Engineer: The target is the HTH-type transcriptional repressor BluR: MSGGERPRKSEQAFRTIGEVAEELGVAPHVLRFWETRFPQLRPLKRSGGRRYYRPEDVQLLREIRTLLYEEGFTIEGAKKHLKERRALARTEAAPAPDAASPHRQALLEEARRLRGLAAELRALLAAH

The starting antibody Fv is: VH: EVTLKESGPALVKPTQTLTLTCTFSGFSFSTERVDVGWIRQPPGKALEWLANIFSNDVKRYNPSLKNRLTISKDTSKNQVVLTMTNMDPVDTATYYCARHDPLGFAVWGQGTMVTVSS VL: DIQMTQSPSSLSASVGDRVTITCLASEDIEGVLAWYQQKPGKAPKLLIYAADHLESGVPSRFSGSGSGTDYTLTISSLQPEDFATYYCQQDYSYPLTFGGGTKVEIK

In silico complex, binder last:
């Protein structure tokens, strides 16, 4: 298509496997392979056999791509990393937080910062 | 078309430091998110992975050789450099650089033979 | 470290034969396995990745299969140009490791 760029879809829009493959610069069969390796991915299969990803799956696919292509993780390392991040996030959310509370908002912000540091540290250890 | 080529000395004496340069074309660390790795093969023997370097300067080393290896890159020259200290005759091998994608080494250089001998 | 064991270490076969090469991983590698062909004096060439996906430009007589720890490369109808050594490699966990190779000789 010669011409201007298409408007971006809403962050809440479902994405086809072709759209995600184009965004991430990986072939569709690589995305399908990741689905078999990363159980957190839950793609939708609609009539006609087309595969769609929810916004949360698209975000997870972006994260997987970053881990493998930029952070130097193997598949094993990326799986461990994501499993540990999910466990950490569950621990931080265990109290039923009052989202309006400035104290809880500050704690959640600090927890996200610490999670980032932990992920960075684990990347260094996985390289070893 | 992606190509890689190794360069460096053909002969190194024991205890010396080996420096190998991989010069590549058809891709750049500035335009693609890939990594380049080094693999060696002693004559008549299996392949051994040495190190990879990523576009964001993340580095991964074979732990059996980690204290002897340093990998670096020069993005503007499309080069990756491997340095290996304290060479020994058992390190005699063909050394390859290769473009790596997370599922395999997709494109290889022709290799350079390095002999370590007194 | 994940050890990769190939069998057989060598084999002889005739043009047209079906050839099967086995690669065993010491741990589950979840299909993150590549196969390479190396001809004498040449660099390895990627044939298959993700256990069963053919690299672009590789003849369809090559195929891969397997899961867990057990993987197979099959050449459905051996051709004279398939004389080479074949290596498997796991890309699942550091350090990245290769099998010992299988030398295929044409009778």
């Amino acid at each position: 298509m010669s011409g201007g760029e298409r408007p971006r879809k809403s962050e809440q829009a479902f994405r086809t496997i072709g759209e995600v493959a184009e965004e991430l610069g990986v072939a569709p069969h690589v995305l399908r392979f990741w689905e078999t390796r990363f159980p957190q991915l839950r793609p939708l299969k609609r009539s006609g056999g087309r595969r769609y990803y929810r916004p949360e799956d698209v975000q997870l696919l972006r994260e997987i791509r970053t881990l493998l292509y930029e952070e130097g993780f193997t598949i094993e390392g990326a799986k461990k990393h994501l499993k540990e991040r999910r466990a950490l996030a569950r621990t931080e959310a265990a109290p039923a937080p009052d989202a309006a509370s400035p104290h809880r908002q500050a704690l959640l912000e600090e927890a996200r910062r610490l999670r980032g540091l932990a992920a960075e540290l684990r990347a260094l250890l996985a390289a070893h | 078309e992606v190509t890689l080529k190794e360069s460096g000395p053909a002969l190194v004496k024991p205890t010396q430091t080996l420096t190998l340069t991989c010069t590549f074309s058809g891709f750049s660390f500035s335009t693609e998110r890939v990594d380049v790795g080094w693999i060696r093969q002693p004559p008549g023997k299996a392949l051994e992975w040495l190190a990879n370097i990523f576009s964001n300067d993340v580095k991964r080393y074979n732990p059996s050789l980690k204290n002897r290896l340093t990998i670096s890159k020069d993005t503007s020259k499309n080069q990756v450099v491997l340095t290996m200290t304290n060479m020994d005759p058992v390190d005699t091998a063909t050394y390859y650089c290769a473009r790596h994608d997370p599922l395999g080494f997709a494109v290889w250089g022709q290799g350079t033979m390095v002999t370590v001998s007194s | 470290d994940i050890q990769m064991t190939q069998s057989p270490s060598s084999l002889s076969a005739s043009v047209g034969d079906r050839v099967t090469i086995t690669c065993l991983a010491s741990e589950d590698i979840e299909g993150v396995l590549a196969w390479y062909q190396q001809k004498p004096g040449k660099a390895p060439k990627l044939l298959i990745y993700a256990a069963d996906h053919l690299e672009s430009g590789v003849p369809s007589r090559f195929s891969g299969s397997g899961s867990g720890t057990d993987y197979t490369l099959t050449i459905s109808s051996l051709q004279p140009e398939d004389f080479a050594t074949y290596y498997c490699q796991q890309d699942y966990s550091y350090p990245l490791t290769f099998g010992g190779g299988t030398k295929v000789e044409i009778k």

Where do they meet?

Analyst: At BluR's helical residues around F33 and Y69, the E71–T74 loop, and the following helix. H: and L: mark the binder's heavy and light chains, each numbered sequentially; unprefixed residues are BluR's. All structures and binding effects here are computed, not measured.

Engineer: H:R33 forms a salt bridge with E70 but lies against the similarly charged R65. Does H:R33K damage binding?

Analyst: It doesn't; predicted binding improves, making this variant the incumbent. Lysine touches E70 without the bridge and clears R65. Reduced repulsion may compensate here, though the contacts don't settle it.

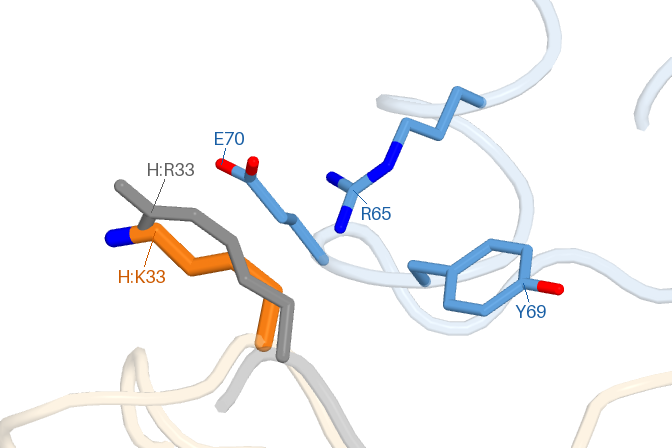
H:R33K beside R65, Y69 and E70, with the old side chain gray, the new orange and target residues blue. Throughout, dashed lines are the polar contacts of just the one model drawn; only those that persist from model to model count as bonds in the text.

Engineer: H:N56 hydrogen-bonds to E70's backbone, and L:S93 to E76. Before I order H:N56R with L:S93L, do they hurt binding?

Analyst: Yes, modelled binding suffers greatly. Arginine gains salt bridges to E70 and E71, but leucine only grazes T74 and E76, and both L:93 and L:Y92 lose their hydrogen bonds to E76. Those losses may outweigh the bridges.

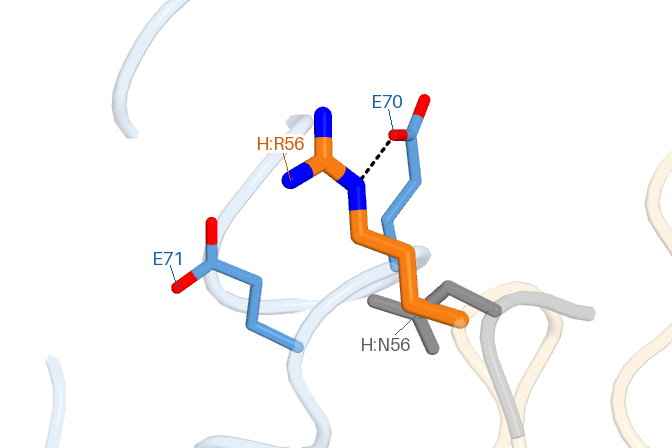
H:N56R near E70 and E71, with the old binder overlaid on the new pose.

Engineer: H:V36 has no steady target contact, while L:Y92 rests against I75 and E76, its backbone bonding to T74 and E76. True or false: H:V36I with L:Y92F favors binding.

Analyst: True, as predicted, and both carry forward. Phenylalanine keeps tyrosine's contacts, and isoleucine gains none. Elsewhere, H:K33 now touches R65, and L:E27 no longer sits near E76. That may ease repulsion, but neither substitution can take sole credit.

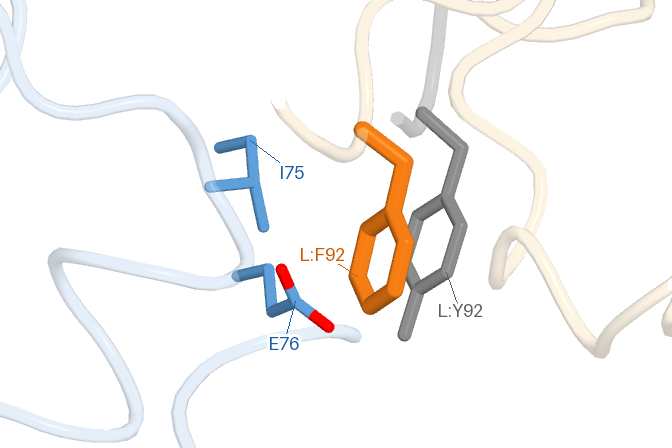
L:Y92F beside I75 and E76.

Engineer: H:K33 touches R65 and E70, and H:P102 in CDR-H3 lies against L68 and Y69. Would you keep or drop H:K33P with H:P102N?

Analyst: Drop it; expected binding is far worse. No reliable pose emerges, so new contacts are unknown. Adding one proline and removing another could reshape both loops.

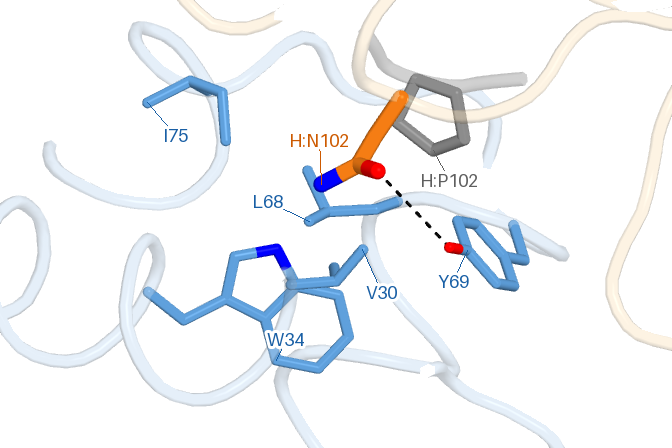
H:P102N amid V30, W34, L68, Y69 and I75.

Engineer: L:A50 contacts F33, and L:F92 grips the T74–E76 stretch. What happens to affinity with L:A50S and L:F92V?

Analyst: Predicted affinity falls sharply, and the binder's placement becomes uncertain. Polar serine may suit F33 poorly, or short, branched valine may disturb CDR-L3.

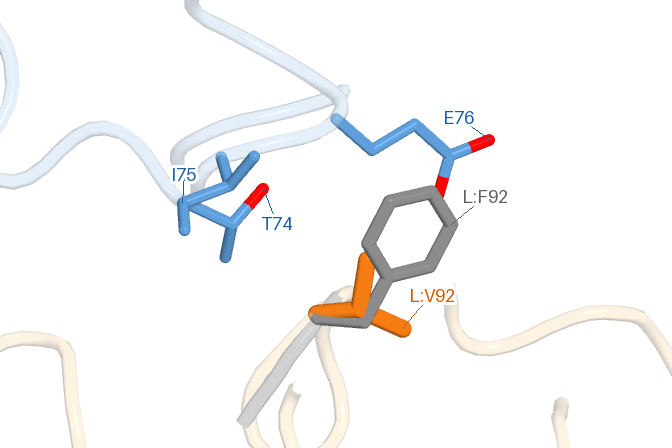
L:F92V beside T74, I75 and E76.

Engineer: The incumbent's H:K33 still meets R65 and E70. Can H:K33R be regarded as beneficial in this background?

Analyst: No, it is predicted to be detrimental, so lysine stays. Arginine holds no steady contact, and H:F54 loses Y69, which may account for the decline.

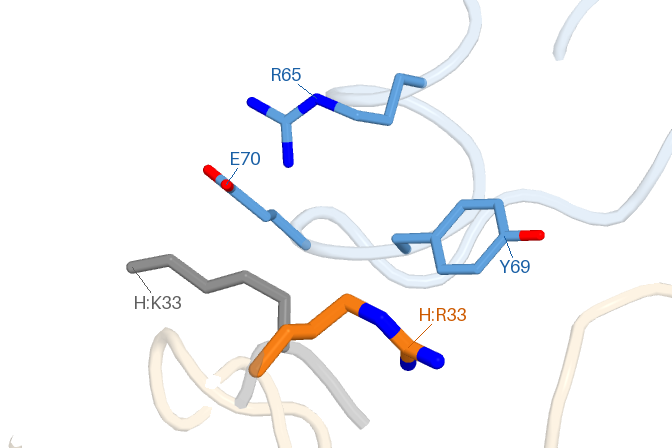
H:K33R near R65, Y69 and E70.

Engineer: H:F54 in CDR-H2 covers Y69, E70 and G72, while H:L103 touches V30 and F33. Assess whether H:F54V with H:L103I damages binding.

Analyst: It does; computed binding suffers badly. Valine retains only E70 and isoleucine only F33. H:K33 also loses R65, and H:R60 its packing against G72. Thinner packing is a plausible cause, with the blame unresolved between the substitutions.

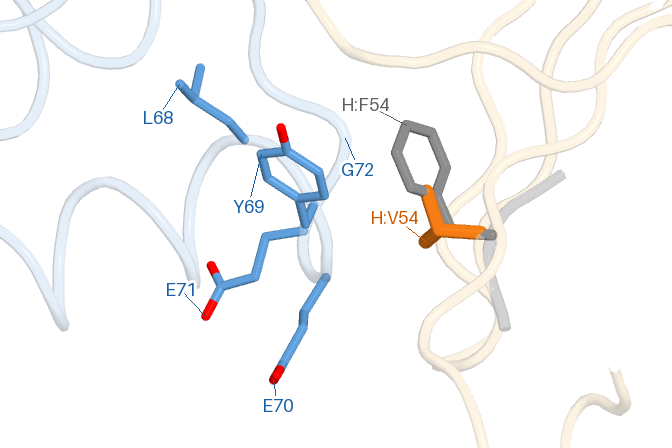
H:F54V along L68, Y69, E70, E71 and G72.

Engineer: H:F54H with L:F92M replaces the rings beside Y69 and I75, respectively. Before that goes on the order sheet, does it hurt?

Analyst: Yes, predicted binding is much poorer, with no dependable pose. Histidine's polarity or methionine's flexibility might loosen the fit, but there are no contacts to check.

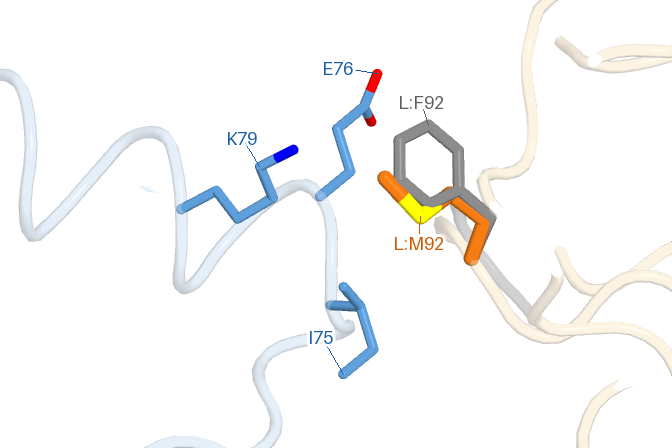
L:F92M near I75, E76 and K79, with the variant overlaid on the earlier design's pose.

Engineer: L:D91 only brushes T74 and I75, and H:K33 contacts R65 and E70. True or false: H:K33R with L:D91T favors binding.

Analyst: True in the predictions; this becomes the incumbent. Arginine touches Y69, though it is close to R65's positive charge. H:D101 gains a hydrogen bond to Y69, while H:F54 loses Y69 and E70. Since H:K33R alone fares worse, L:D91T appears to make the difference. Threonine's own contact stays marginal, suggesting an indirect effect.

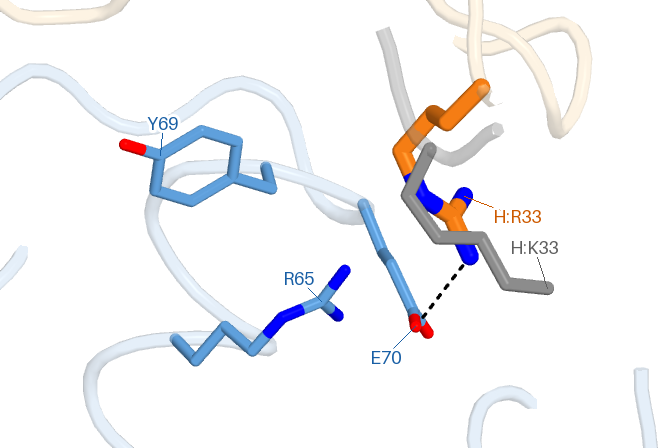
H:K33R beside R65, Y69 and E70.

Engineer: H:D35 scarcely reaches Y69, and H:V58 leans on E71. Keep or drop H:D35W with H:V58R?

Analyst: Drop it; modelled binding worsens greatly. Tryptophan contacts Y69 and bonds to its backbone, and arginine adds a hydrogen bond and salt bridge with E71. However, H:D101 loses its Y69 bond, and H:N56 and H:R60 lose packing against E70 and G72. The added bulk may displace these neighbors.

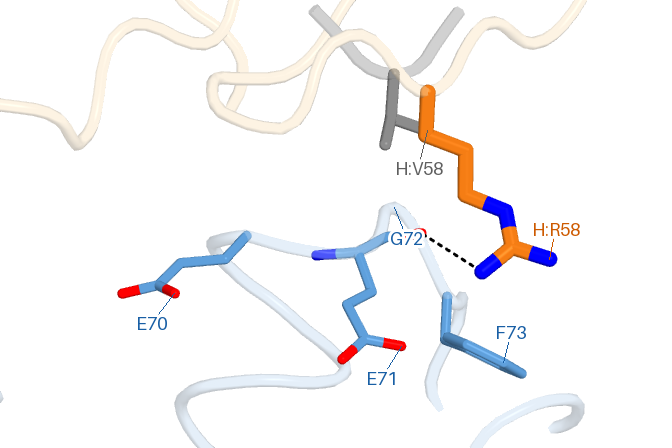
H:V58R near E70, E71, G72 and F73.

Engineer: H:N56 bonds to E70's backbone, and L:F92 lies over I75 and E76. How does affinity respond to H:N56K with L:F92K?

Analyst: Expected affinity drops steeply. The lysines form salt bridges with E70 and E76, but the E70 backbone bond and L:92's contact with I75 disappear, as does H:R60's packing against G72. Charge pairing seems a poor replacement for that fit.

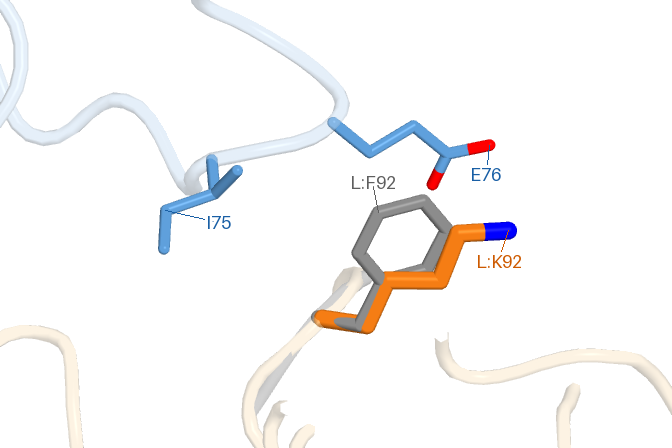
L:F92K beside I75 and E76.

Engineer: In CDR-L1, L:G31 skims F33, and L:V32 nestles against F33 and I75. Is L:G31T with L:V32Y beneficial?

Analyst: No, it is predicted to be highly detrimental, and no convincing pose remains. Tyrosine may be too large here, or the loop may need glycine's flexibility.

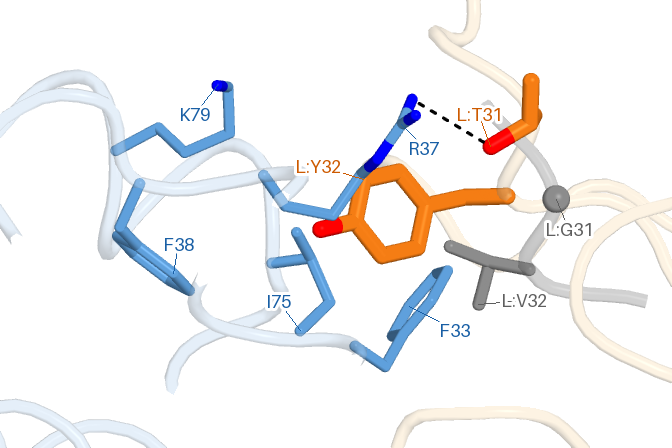
L:V32Y and L:G31T among F33, R37, F38, I75 and K79.

Engineer: H:F54 now touches only G72, and framework residue L:Y49 grazes the target's H29 and V30. Does H:F54T with L:Y49D damage binding?

Analyst: It doesn't; computed binding is about level, and the incumbent stays. Threonine bonds to E70's backbone and aspartate to the target's H29, while H:N56 loses its E70 bond and H:R60 its G72 packing. Gains and losses may cancel.

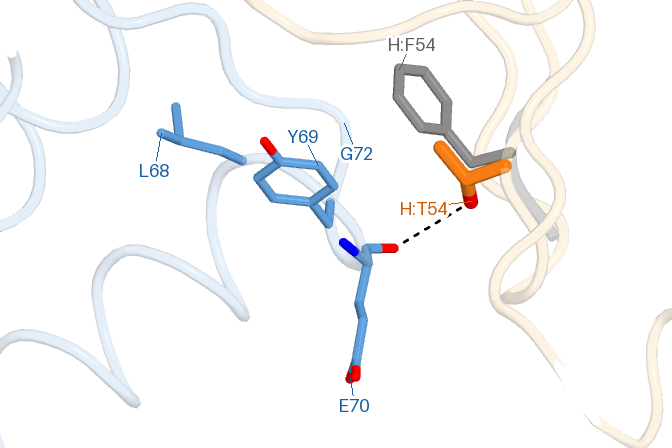
H:F54T near L68, Y69, E70 and G72.

Engineer: H:R33 sits against Y69, close to R65. Before I order H:R33F, does it hurt?

Analyst: No, it is essentially neutral in the predictions, so arginine remains. Phenylalanine contacts both R65 and Y69. Removing the charge brings no clear gain, suggesting repulsion alone doesn't govern this position.

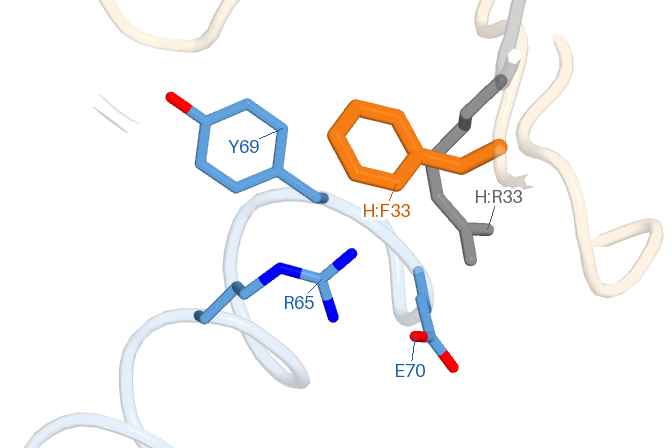
H:R33F beside R65, Y69 and E70.

Engineer: Which design comes out best?

Analyst: The incumbent carrying H:V36I, L:D91T and L:Y92F, with arginine back at H:33. It is predicted to bind far better than the start, with a confidently modelled interface: VH: EVTLKESGPALVKPTQTLTLTCTFSGFSFSTERVDIGWIRQPPGKALEWLANIFSNDVKRYNPSLKNRLTISKDTSKNQVVLTMTNMDPVDTATYYCARHDPLGFAVWGQGTMVTVSS VL: DIQMTQSPSSLSASVGDRVTITCLASEDIEGVLAWYQQKPGKAPKLLIYAADHLESGVPSRFSGSGSGTDYTLTISSLQPEDFATYYCQQTFSYPLTFGGGTKVEIK

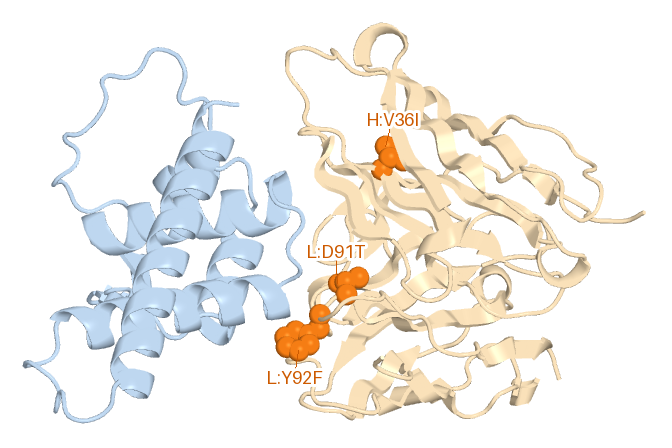
The final complex, with BluR pale blue, the binder pale orange and side chains differing from the start as orange spheres.

Engineer: What does BluR want from a binder?

Analyst: The predictions favor nonpolar contact over its helices: L:V32, L:A50 and H:L103 around F33, H:P102 against L68 and Y69, and an aromatic L:92 on I75. Polar groups complete the fit, with H:N56, H:R60 and L:Y94 bonding to the E70–G72 backbone, H:D101 to Y69 and L:S93 to E76, while acidic L:E30 pairs with R37 and K79.

They also favor threonine over aspartate at L:91, at least alongside H:R33. The preference at H:33 depends on its surroundings, and H:54 tolerates threonine in one combination. They disfavor trading existing contacts for salt bridges to E70, E71 or E76, adding bulk at L:32 or H:35, moving loop prolines, and removing the L:92 ring. Those warnings come from paired substitutions, so each position's share remains uncertain.